# Antibody Fv substitutions against FlgB

The target is the flagellar basal body rod protein FlgB from Alphaproteobacteria.

Target sequence: MDPVSSAVLAKALDGLSRRMEVIASNIANANSPGFRPQQVRFEEALRLAAEQDAAAIAAVPIRVESAPATMGGEVRMDLEVLSASQTAGRYSAMLGLLGRELELSRIAVNGGQS

Starting Fv, numbered sequentially along each chain: VH: QVQLQQSGADLVRPGASVKLSCTASGFPVKLINIHWVKQRPEQGLEWIGRIFSVTGHIKYAPKFQDKATLTADTSSNTAYLQLSSLTSEDTAVYYCGRGGSLDSWGQGTTLTVSS VL: DIVMTQSQKLMSTSVGDRVSITCKASQIVSNRLAWYQQKPGQSPKPLIYLASTRHTGVPDRFTGSGSGTDFTLTINNVQSDDLADYFCLQYNSLPFTFGAGTKLELK

Backbone model:
Amino acid sequence: MDPVSSAVLAKALDGLSRRMEVIASNIANANSPGFRPQQVRFEEALRLAAEQDAAAIAAVPIRVESAPATMGGEVRMDLEVLSASQTAGRYSAMLGLLGRELELSRIAVNGGQS
Amino acid sequence: QVQLQQSGADLVRPGASVKLSCTASGFPVKLINIHWVKQRPEQGLEWIGRIFSVTGHIKYAPKFQDKATLTADTSSNTAYLQLSSLTSEDTAVYYCGRGGSLDSWGQGTTLTVSS
Amino acid sequence: DIVMTQSQKLMSTSVGDRVSITCKASQIVSNRLAWYQQKPGQSPKPLIYLASTRHTGVPDRFTGSGSGTDFTLTINNVQSDDLADYFCLQYNSLPFTFGAGTKLELK
């Protein structure tokens, strides 16, 4: 895998993993008085950095921010569950790409007889 | 070895639609911005749009917004450019390119729209 | 849209010469400028990205310079294999835009 693809994959895995953690925290605290839900944003910065190079991609921050205001800032369980499902699906897809890349690299090392 | 292999030349009638393919080797098409470019002798090179599948971002140049549709299929590692309502103005060579600097180009697909 | 202007459409040269091809942007594009070589019937070949960085395998005689709006591709010690069209691309702002090209031919 080329350096840019590897950097995108690594950043996406990090961002999605962090997003899953934040969603789990939102769900766990859904009934806690005063709790304000959070969200993870990284995709727009990743898109822009991916037009440049691997160094730009590595520098993309994975930011945890307050979620947009709702009625009183409450946790919407139905939206958190949907986001969790979507995030898990995307994470699984990225792991599949990583698995394929690792298998291709193992084949290349073995085929090189070195 | 990064390579982009495009579908073969096509001859189509006005009013039809066509779907041009661009298959990547050496990198996953999902993880890289894939750009499409139109080339005509008198009008030069024109950027059509870009797809970044990992985030779902797609952007079109304004003149192609009602003409082109960009998609990608991760299982076949292939990006697609669909052109609709074809006219003689769509006769051109179409390229796919990798990344913002277009550091790898497909070999081009010649599309001829003729009655 | 940012207009990329290559003021010379055709340049005549001799083997061994030094040639400079210019590209001017209508707005600042920082260093997000690339150069390509294209021969008849072939896809463009990348030469330079980030204004001055050569792609792997591109000979040292190809040099990119400039920033902001004014950019130059210099070919030192021109060889017969260098006879082609050369064009620039700005990839700073969408839509990406190309220069119209400069054809390099023998005298």

All structures and outcomes here are computed predictions, with nothing measured in a lab.

## VH Leu31Asn and VL Tyr91Phe

VH Leu31, in CDR-H1, packs against FlgB Met1, Ser5, Val8, Leu9 and Leu97, while VL Tyr91, in CDR-L3, grazes FlgB Glu51. What happens when they become asparagine and phenylalanine?

The variant ranks far lower than the start, which stays the working design. No reliable complex is predicted. An amide probably suits this mostly nonpolar patch poorly, though either substitution could be responsible.

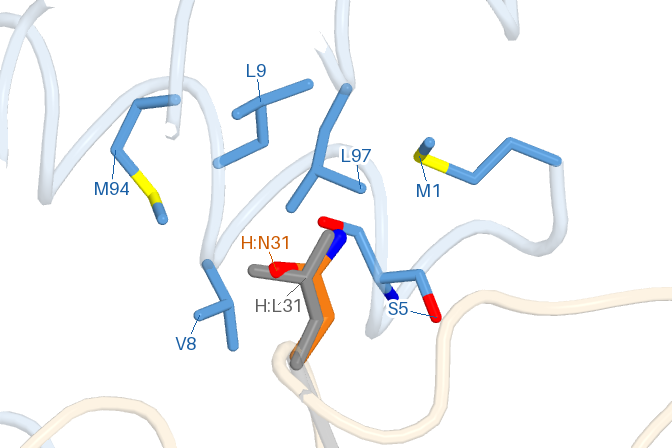
VH Leu31Asn overlaid on the earlier pose near FlgB Val8, Leu9 and Leu97, with the old side chain gray, the new one orange and target residues blue. These views use one predicted model apiece and draw its polar contacts as dashes; the text goes by what most predictions agree on, which may be fewer bonds.

## VH Phe27Leu

VH Phe27, in CDR-H1, only brushes FlgB Asp2 and Ser5. How does leucine fare there?

Predicted binding is greatly reduced, and the pose becomes uncertain. Such faint contacts do not explain this; the ring may support the loop's shape.

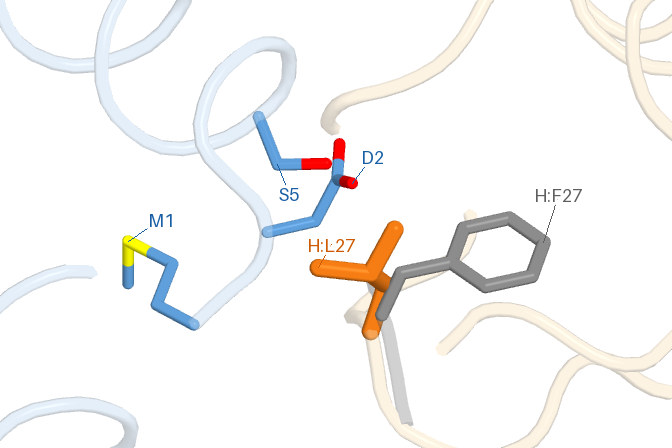
VH Phe27Leu beside FlgB Met1, Asp2 and Ser5.

## VH Ile32Asn

VH Ile32, also in CDR-H1, rests on FlgB Val4 and Ser5. What does a polar side chain do here?

This step ranks better and becomes the working design. Asn32 hydrogen bonds to FlgB Ser5, and VH Pro28 shifts its contact from FlgB Met1 to Ser5. An amide likely complements the serine better than a hydrocarbon does.

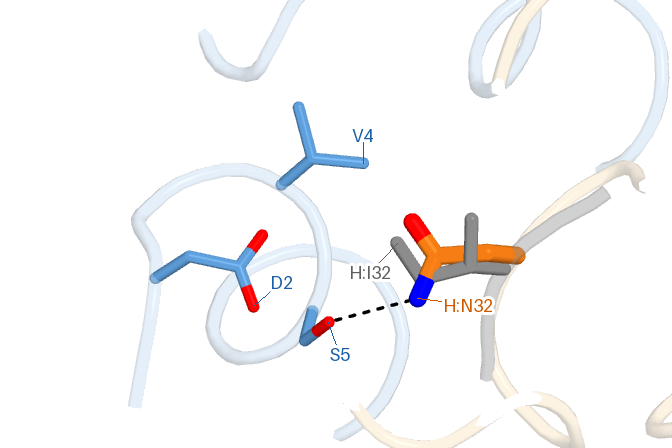
VH Ile32Asn beside FlgB Asp2, Val4 and Ser5.

## VH Pro28Arg and Asn33Arg

In CDR-H1, Pro28 lies against FlgB Ser5, while Asn33 hydrogen bonds to the backbone of FlgB Arg47 and touches Glu51. What follows from two arginines?

The design ranks far worse, with no dependable pose. Added bulk and positive charge near FlgB Arg47 may contribute, but the two effects cannot be separated.

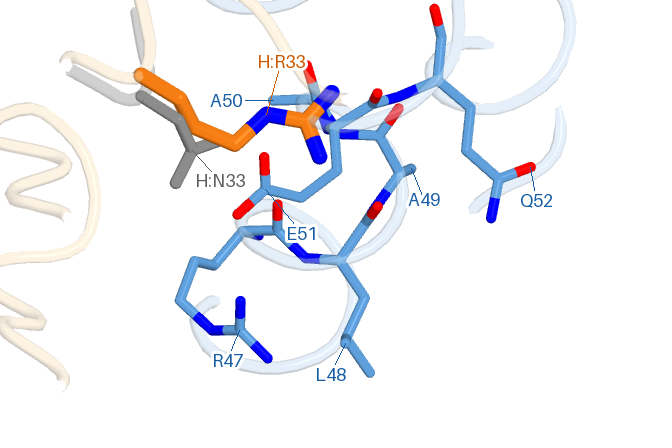
VH Asn33Arg overlaid on the earlier pose near FlgB Arg47, Ala50 and Glu51.

## VH Leu31Ile and VL Leu50Thr

VH Leu31 now contacts FlgB Ser5, Val8 and Leu97, and VL Leu50, in CDR-L2, skims FlgB Asp53. How do isoleucine and threonine compare?

They rank far lower, and the Fv cannot be placed with confidence. Isoleucine is nonpolar but branches nearer the backbone, so shape may matter, unless the VL substitution is the cause.

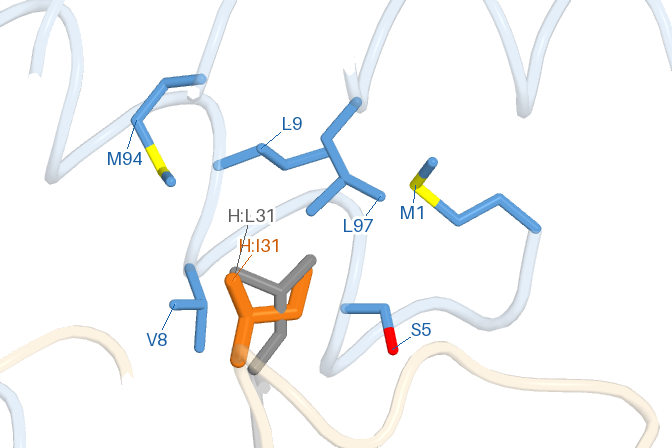
VH Leu31Ile among FlgB Ser5, Val8, Leu9 and Leu97.

## VH Asn33Ser and Ser101Gly

VH Asn33 meets FlgB Arg47 and Glu51, and VH Ser101, in CDR-H3, lightly touches the same glutamate. What comes of shortening both?

Predicted binding is sharply reduced, leaving no convincing pose. Serine may fill its site less well, or glycine may loosen CDR-H3.

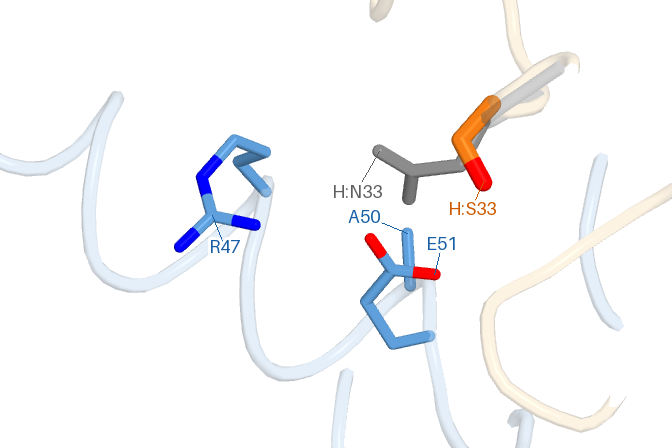
VH Asn33Ser overlaid on the earlier pose near FlgB Arg47, Ala50 and Glu51.

## VH Leu31Tyr and VL Tyr91Gln

VH Leu31 sits on FlgB Ser5, Val8 and Leu97, with VL Tyr91 at the edge of FlgB Glu51. What if the first gains a ring and the second loses one?

The pair ranks far worse, and its binding mode is unresolved. Tyrosine may be too large for leucine's site, although this step does not isolate it.

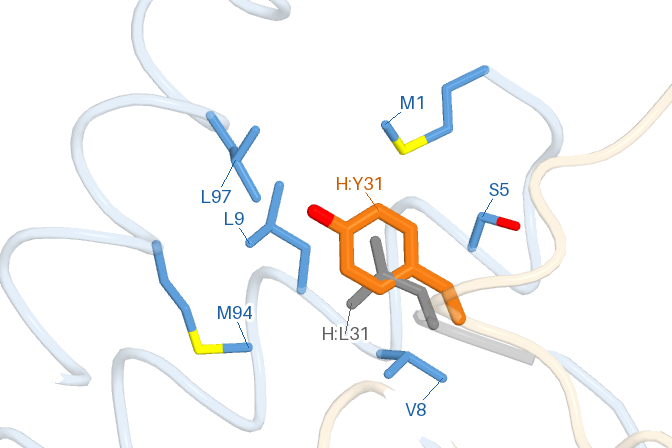
VH Leu31Tyr among FlgB Ser5, Val8, Leu9 and Leu97.

## VH His35Gln and Thr55Arg

VH His35, in CDR-H1, hydrogen bonds to FlgB Glu51, and VH Thr55, in CDR-H2, packs against FlgB Glu43. How do glutamine and arginine perform?

Predicted binding is much reduced, and no trustworthy complex emerges. Arginine could in principle pair with FlgB Glu43, but the target's Arg47 and Arg90 are also nearby. Losing the histidine could matter too.

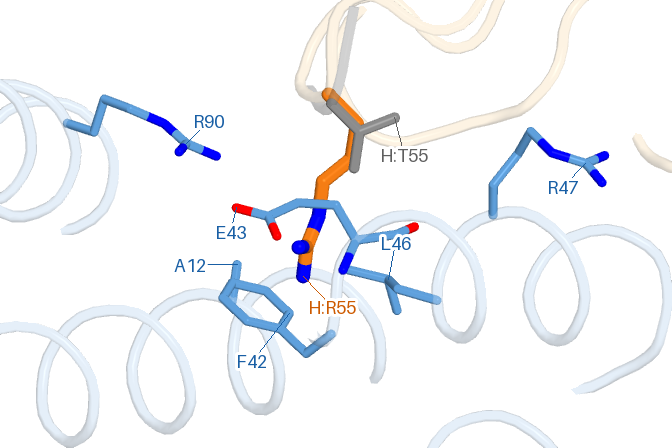
VH Thr55Arg overlaid on the earlier pose near FlgB Glu43, Arg47 and Arg90.

## VH Phe27Asn and Thr55Val

VH Phe27 grazes FlgB Asp2 and Ser5, while VH Thr55 leans on FlgB Glu43. What happens when one turns polar and the other nonpolar?

The variant ranks far lower, without a reliable pose. Since leucine alone at VH 27 is similarly costly, losing the ring may suffice, leaving valine's effect unknown.

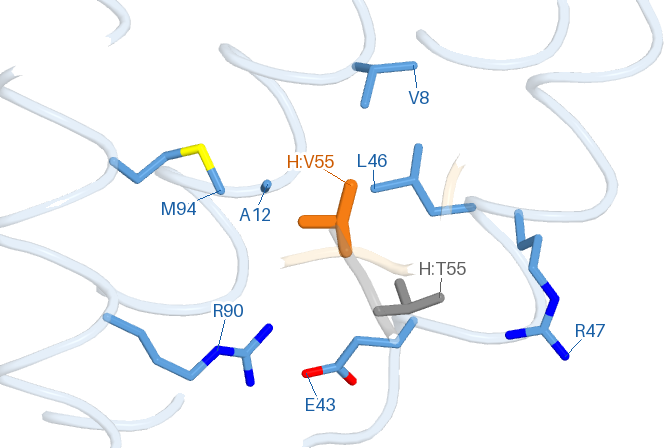
VH Thr55Val near FlgB Glu43, Leu46 and Arg47.

## VH Asn33Ala and Val54Gly

VH Asn33 contacts FlgB Arg47 and Glu51, and VH Val54, in CDR-H2, packs against FlgB Met94. What do minimal side chains bring?

This design ranks much worse, and its placement is uncertain. Both substitutions remove atoms that touch the target, plausibly leaving gaps.

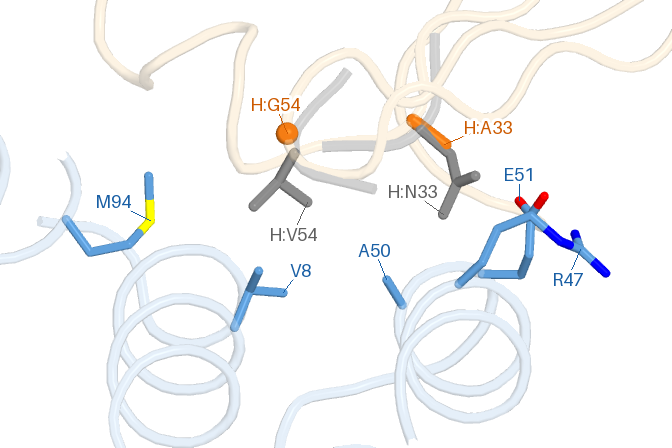
VH Asn33Ala and Val54Gly overlaid on the earlier pose near FlgB Arg47, Glu51 and Met94.

## VH Thr55Arg and Gly99Tyr

VH Thr55 adjoins FlgB Glu43, and VH Gly99, in CDR-H3, just reaches FlgB Ala50 and Glu51. What is the effect of enlarging both?

Predicted binding is greatly reduced, with no credible pose. Crowding at either position is possible. Both Arg55 variants rank poorly, but each carries another substitution.

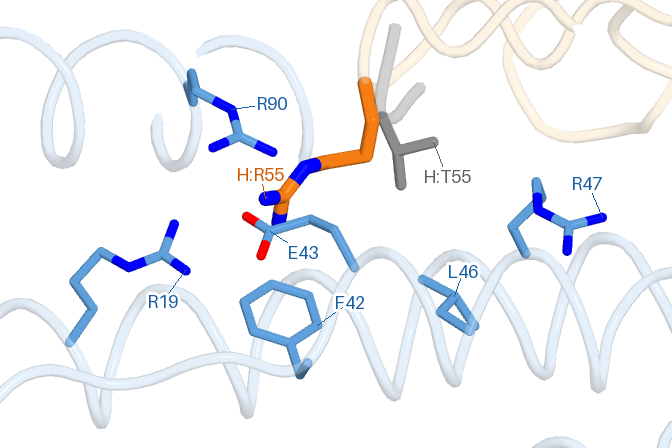
VH Thr55Arg overlaid on the earlier pose near FlgB Glu43, Leu46 and Arg47.

## VH Pro28Phe and Lys30Val

In CDR-H1, Pro28 touches FlgB Ser5 and Lys30 lies against FlgB Met94. How do two hydrophobic replacements fare?

Predicted binding is improved, and both join the working design. Phe28 packs against FlgB Met1, Leu97 and Arg100, and its backbone hydrogen bonds to Ser5. Val30 also meets FlgB Leu97, as does VH Thr74. Covering more of this helix's nonpolar surface probably helps, though the credit belongs to the pair.

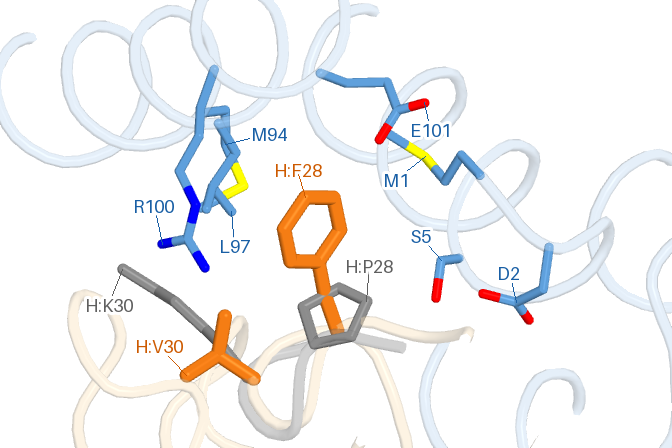
VH Pro28Phe and Lys30Val near FlgB Met1, Met94, Leu97 and Arg100.

## VH Leu31Val and Val54Gln

VH Leu31 contacts FlgB Ser5, Val8 and Leu97. VH Val54 touches FlgB Val8 and Met94, with a backbone hydrogen bond to Arg90. What do valine and glutamine change?

The variant ranks far lower. Val31 trades FlgB Leu97 for Met94, while Gln54 keeps only Met94. VH Phe52 also loses FlgB Val8, so poorer packing around that residue is a likely contributor.

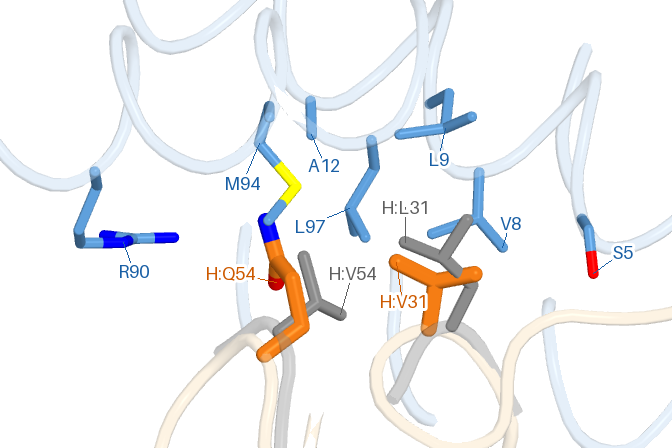
VH Leu31Val and Val54Gln near FlgB Val8, Arg90, Met94 and Leu97.

## VH Phe28Asp and Asn33Ser

VH Phe28 covers FlgB Met1, Leu97 and Arg100, while VH Asn33 meets FlgB Arg47 and Glu51. How do aspartate and serine compare?

They rank far worse. Ser33 hydrogen bonds to FlgB Glu51, but Asp28 loses the ring's packing and sits near the like-charged FlgB Glu101. Repulsion and lost packing probably both count, and serine may add to the cost.

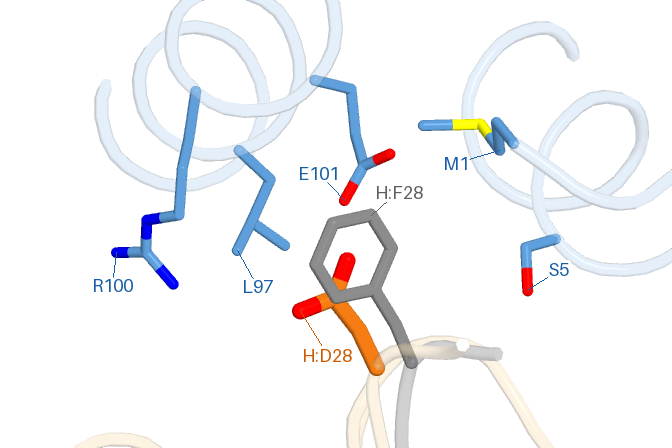
VH Phe28Asp near FlgB Leu97, Arg100 and Glu101.

## VH Asn33Ile and Arg50Asp

VH Asn33 hydrogen bonds to the backbone of FlgB Arg47 and touches Glu51. VH Arg50, in CDR-H2, lies against that same positively charged arginine. What follows from isoleucine and aspartate?

The pair ranks higher and is carried into the working design. Asp50 forms a salt bridge with FlgB Arg47, and Ile33 packs against FlgB Arg47, Ala50 and Glu51. Turning repulsion into attraction, with added packing, likely outweighs lost hydrogen bonds, including that from VH His35 to FlgB Glu51. Neither substitution is tested alone.

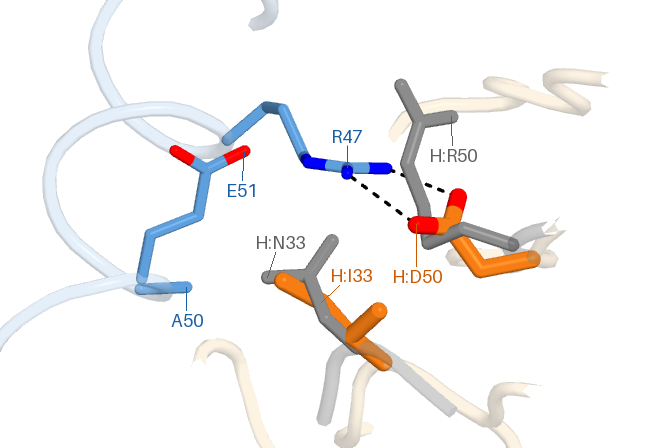
VH Asn33Ile and Arg50Asp beside FlgB Arg47, Ala50 and Glu51.

## VH Leu31Tyr

VH Leu31 now packs against FlgB Ser5, Val8, Leu9 and Leu97. What does tyrosine do on its own?

Predicted binding is greatly reduced. Tyr31 keeps those contacts and adds FlgB Met94, but VH Phe28 loses FlgB Leu97. The larger ring may disturb its neighbor's fit, so touching more residues need not help.

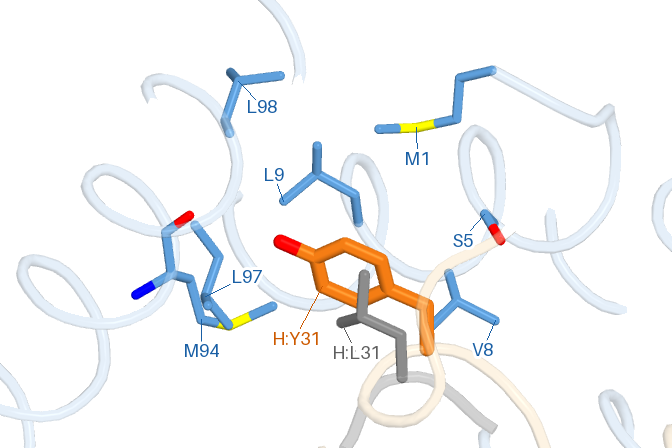
VH Leu31Tyr among FlgB Val8, Leu9, Met94 and Leu97.

## VH Phe28Met and Leu31Asn

VH Phe28 rests on FlgB Leu97 and Arg100, and VH Leu31 on FlgB Ser5, Val8, Leu9 and Leu97. How do methionine and asparagine fare?

The variant ranks far lower and has no dependable pose. Asparagine again seems a poor match for the nonpolar patch, while methionine's share is unknown.

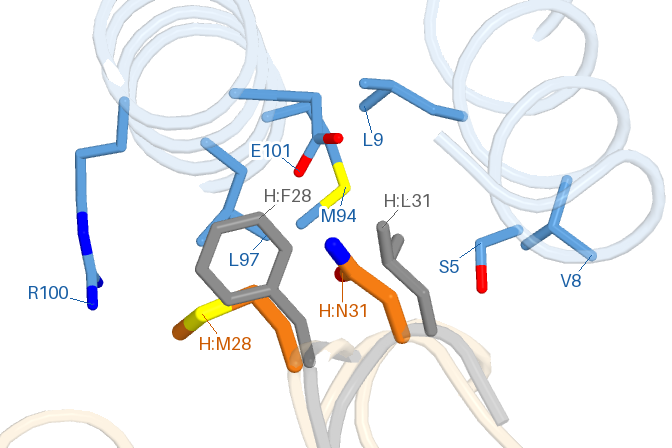
VH Leu31Asn and Phe28Met overlaid on the earlier pose near FlgB Val8, Leu97 and Arg100.

## What does FlgB want from a binder?

The best design carries VH Pro28Phe, Lys30Val, Ile32Asn, Asn33Ile and Arg50Asp, with VL unchanged. It ranks far higher than the start and has a confidently predicted interface.

Its sequence: VH: QVQLQQSGADLVRPGASVKLSCTASGFFVVLNIIHWVKQRPEQGLEWIGDIFSVTGHIKYAPKFQDKATLTADTSSNTAYLQLSSLTSEDTAVYYCGRGGSLDSWGQGTTLTVSS VL: DIVMTQSQKLMSTSVGDRVSITCKASQIVSNRLAWYQQKPGQSPKPLIYLASTRHTGVPDRFTGSGSGTDFTLTINNVQSDDLADYFCLQYNSLPFTFGAGTKLELK

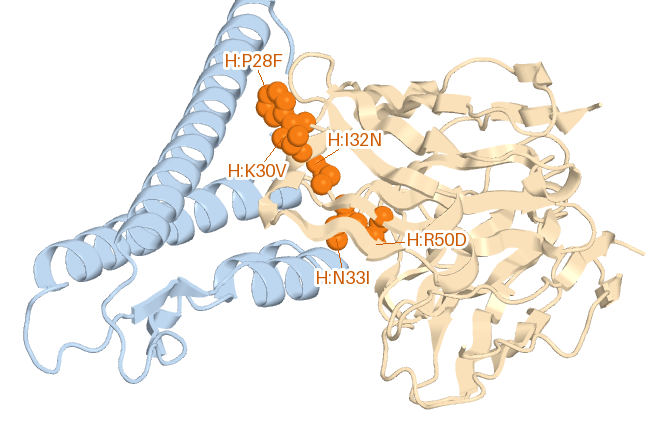
The whole final complex, with FlgB pale blue, the Fv pale orange and side chains that differ from the start as orange spheres.

The predictions favor an interface carried mainly by CDR-H1 and CDR-H2. The helical patch around FlgB Val8, Leu9, Met94 and Leu97 suits well-fitted nonpolar side chains: VH Phe28, Val30, Leu31 and Val54. FlgB Ser5 suits a hydrogen-bonding partner, VH Asn32.

Around FlgB Arg47, they favor an acid at VH 50 together with isoleucine at VH 33, beside the packing of VH Phe52 and Thr55. The design also retains a hydrogen bond from VH His57 to FlgB Glu44 and a salt bridge from VH Arg98 to FlgB Asp2, neither tested by substitution.

The clearest things to avoid are leucine for VH Phe27 and tyrosine for VH Leu31, and every other replacement tried at those positions also ranks poorly. On evidence from paired substitutions only, the predictions also disfavor an acid at VH 28, small residues or arginine at VH 33, glycine or glutamine at VH 54, and arginine at VH 55.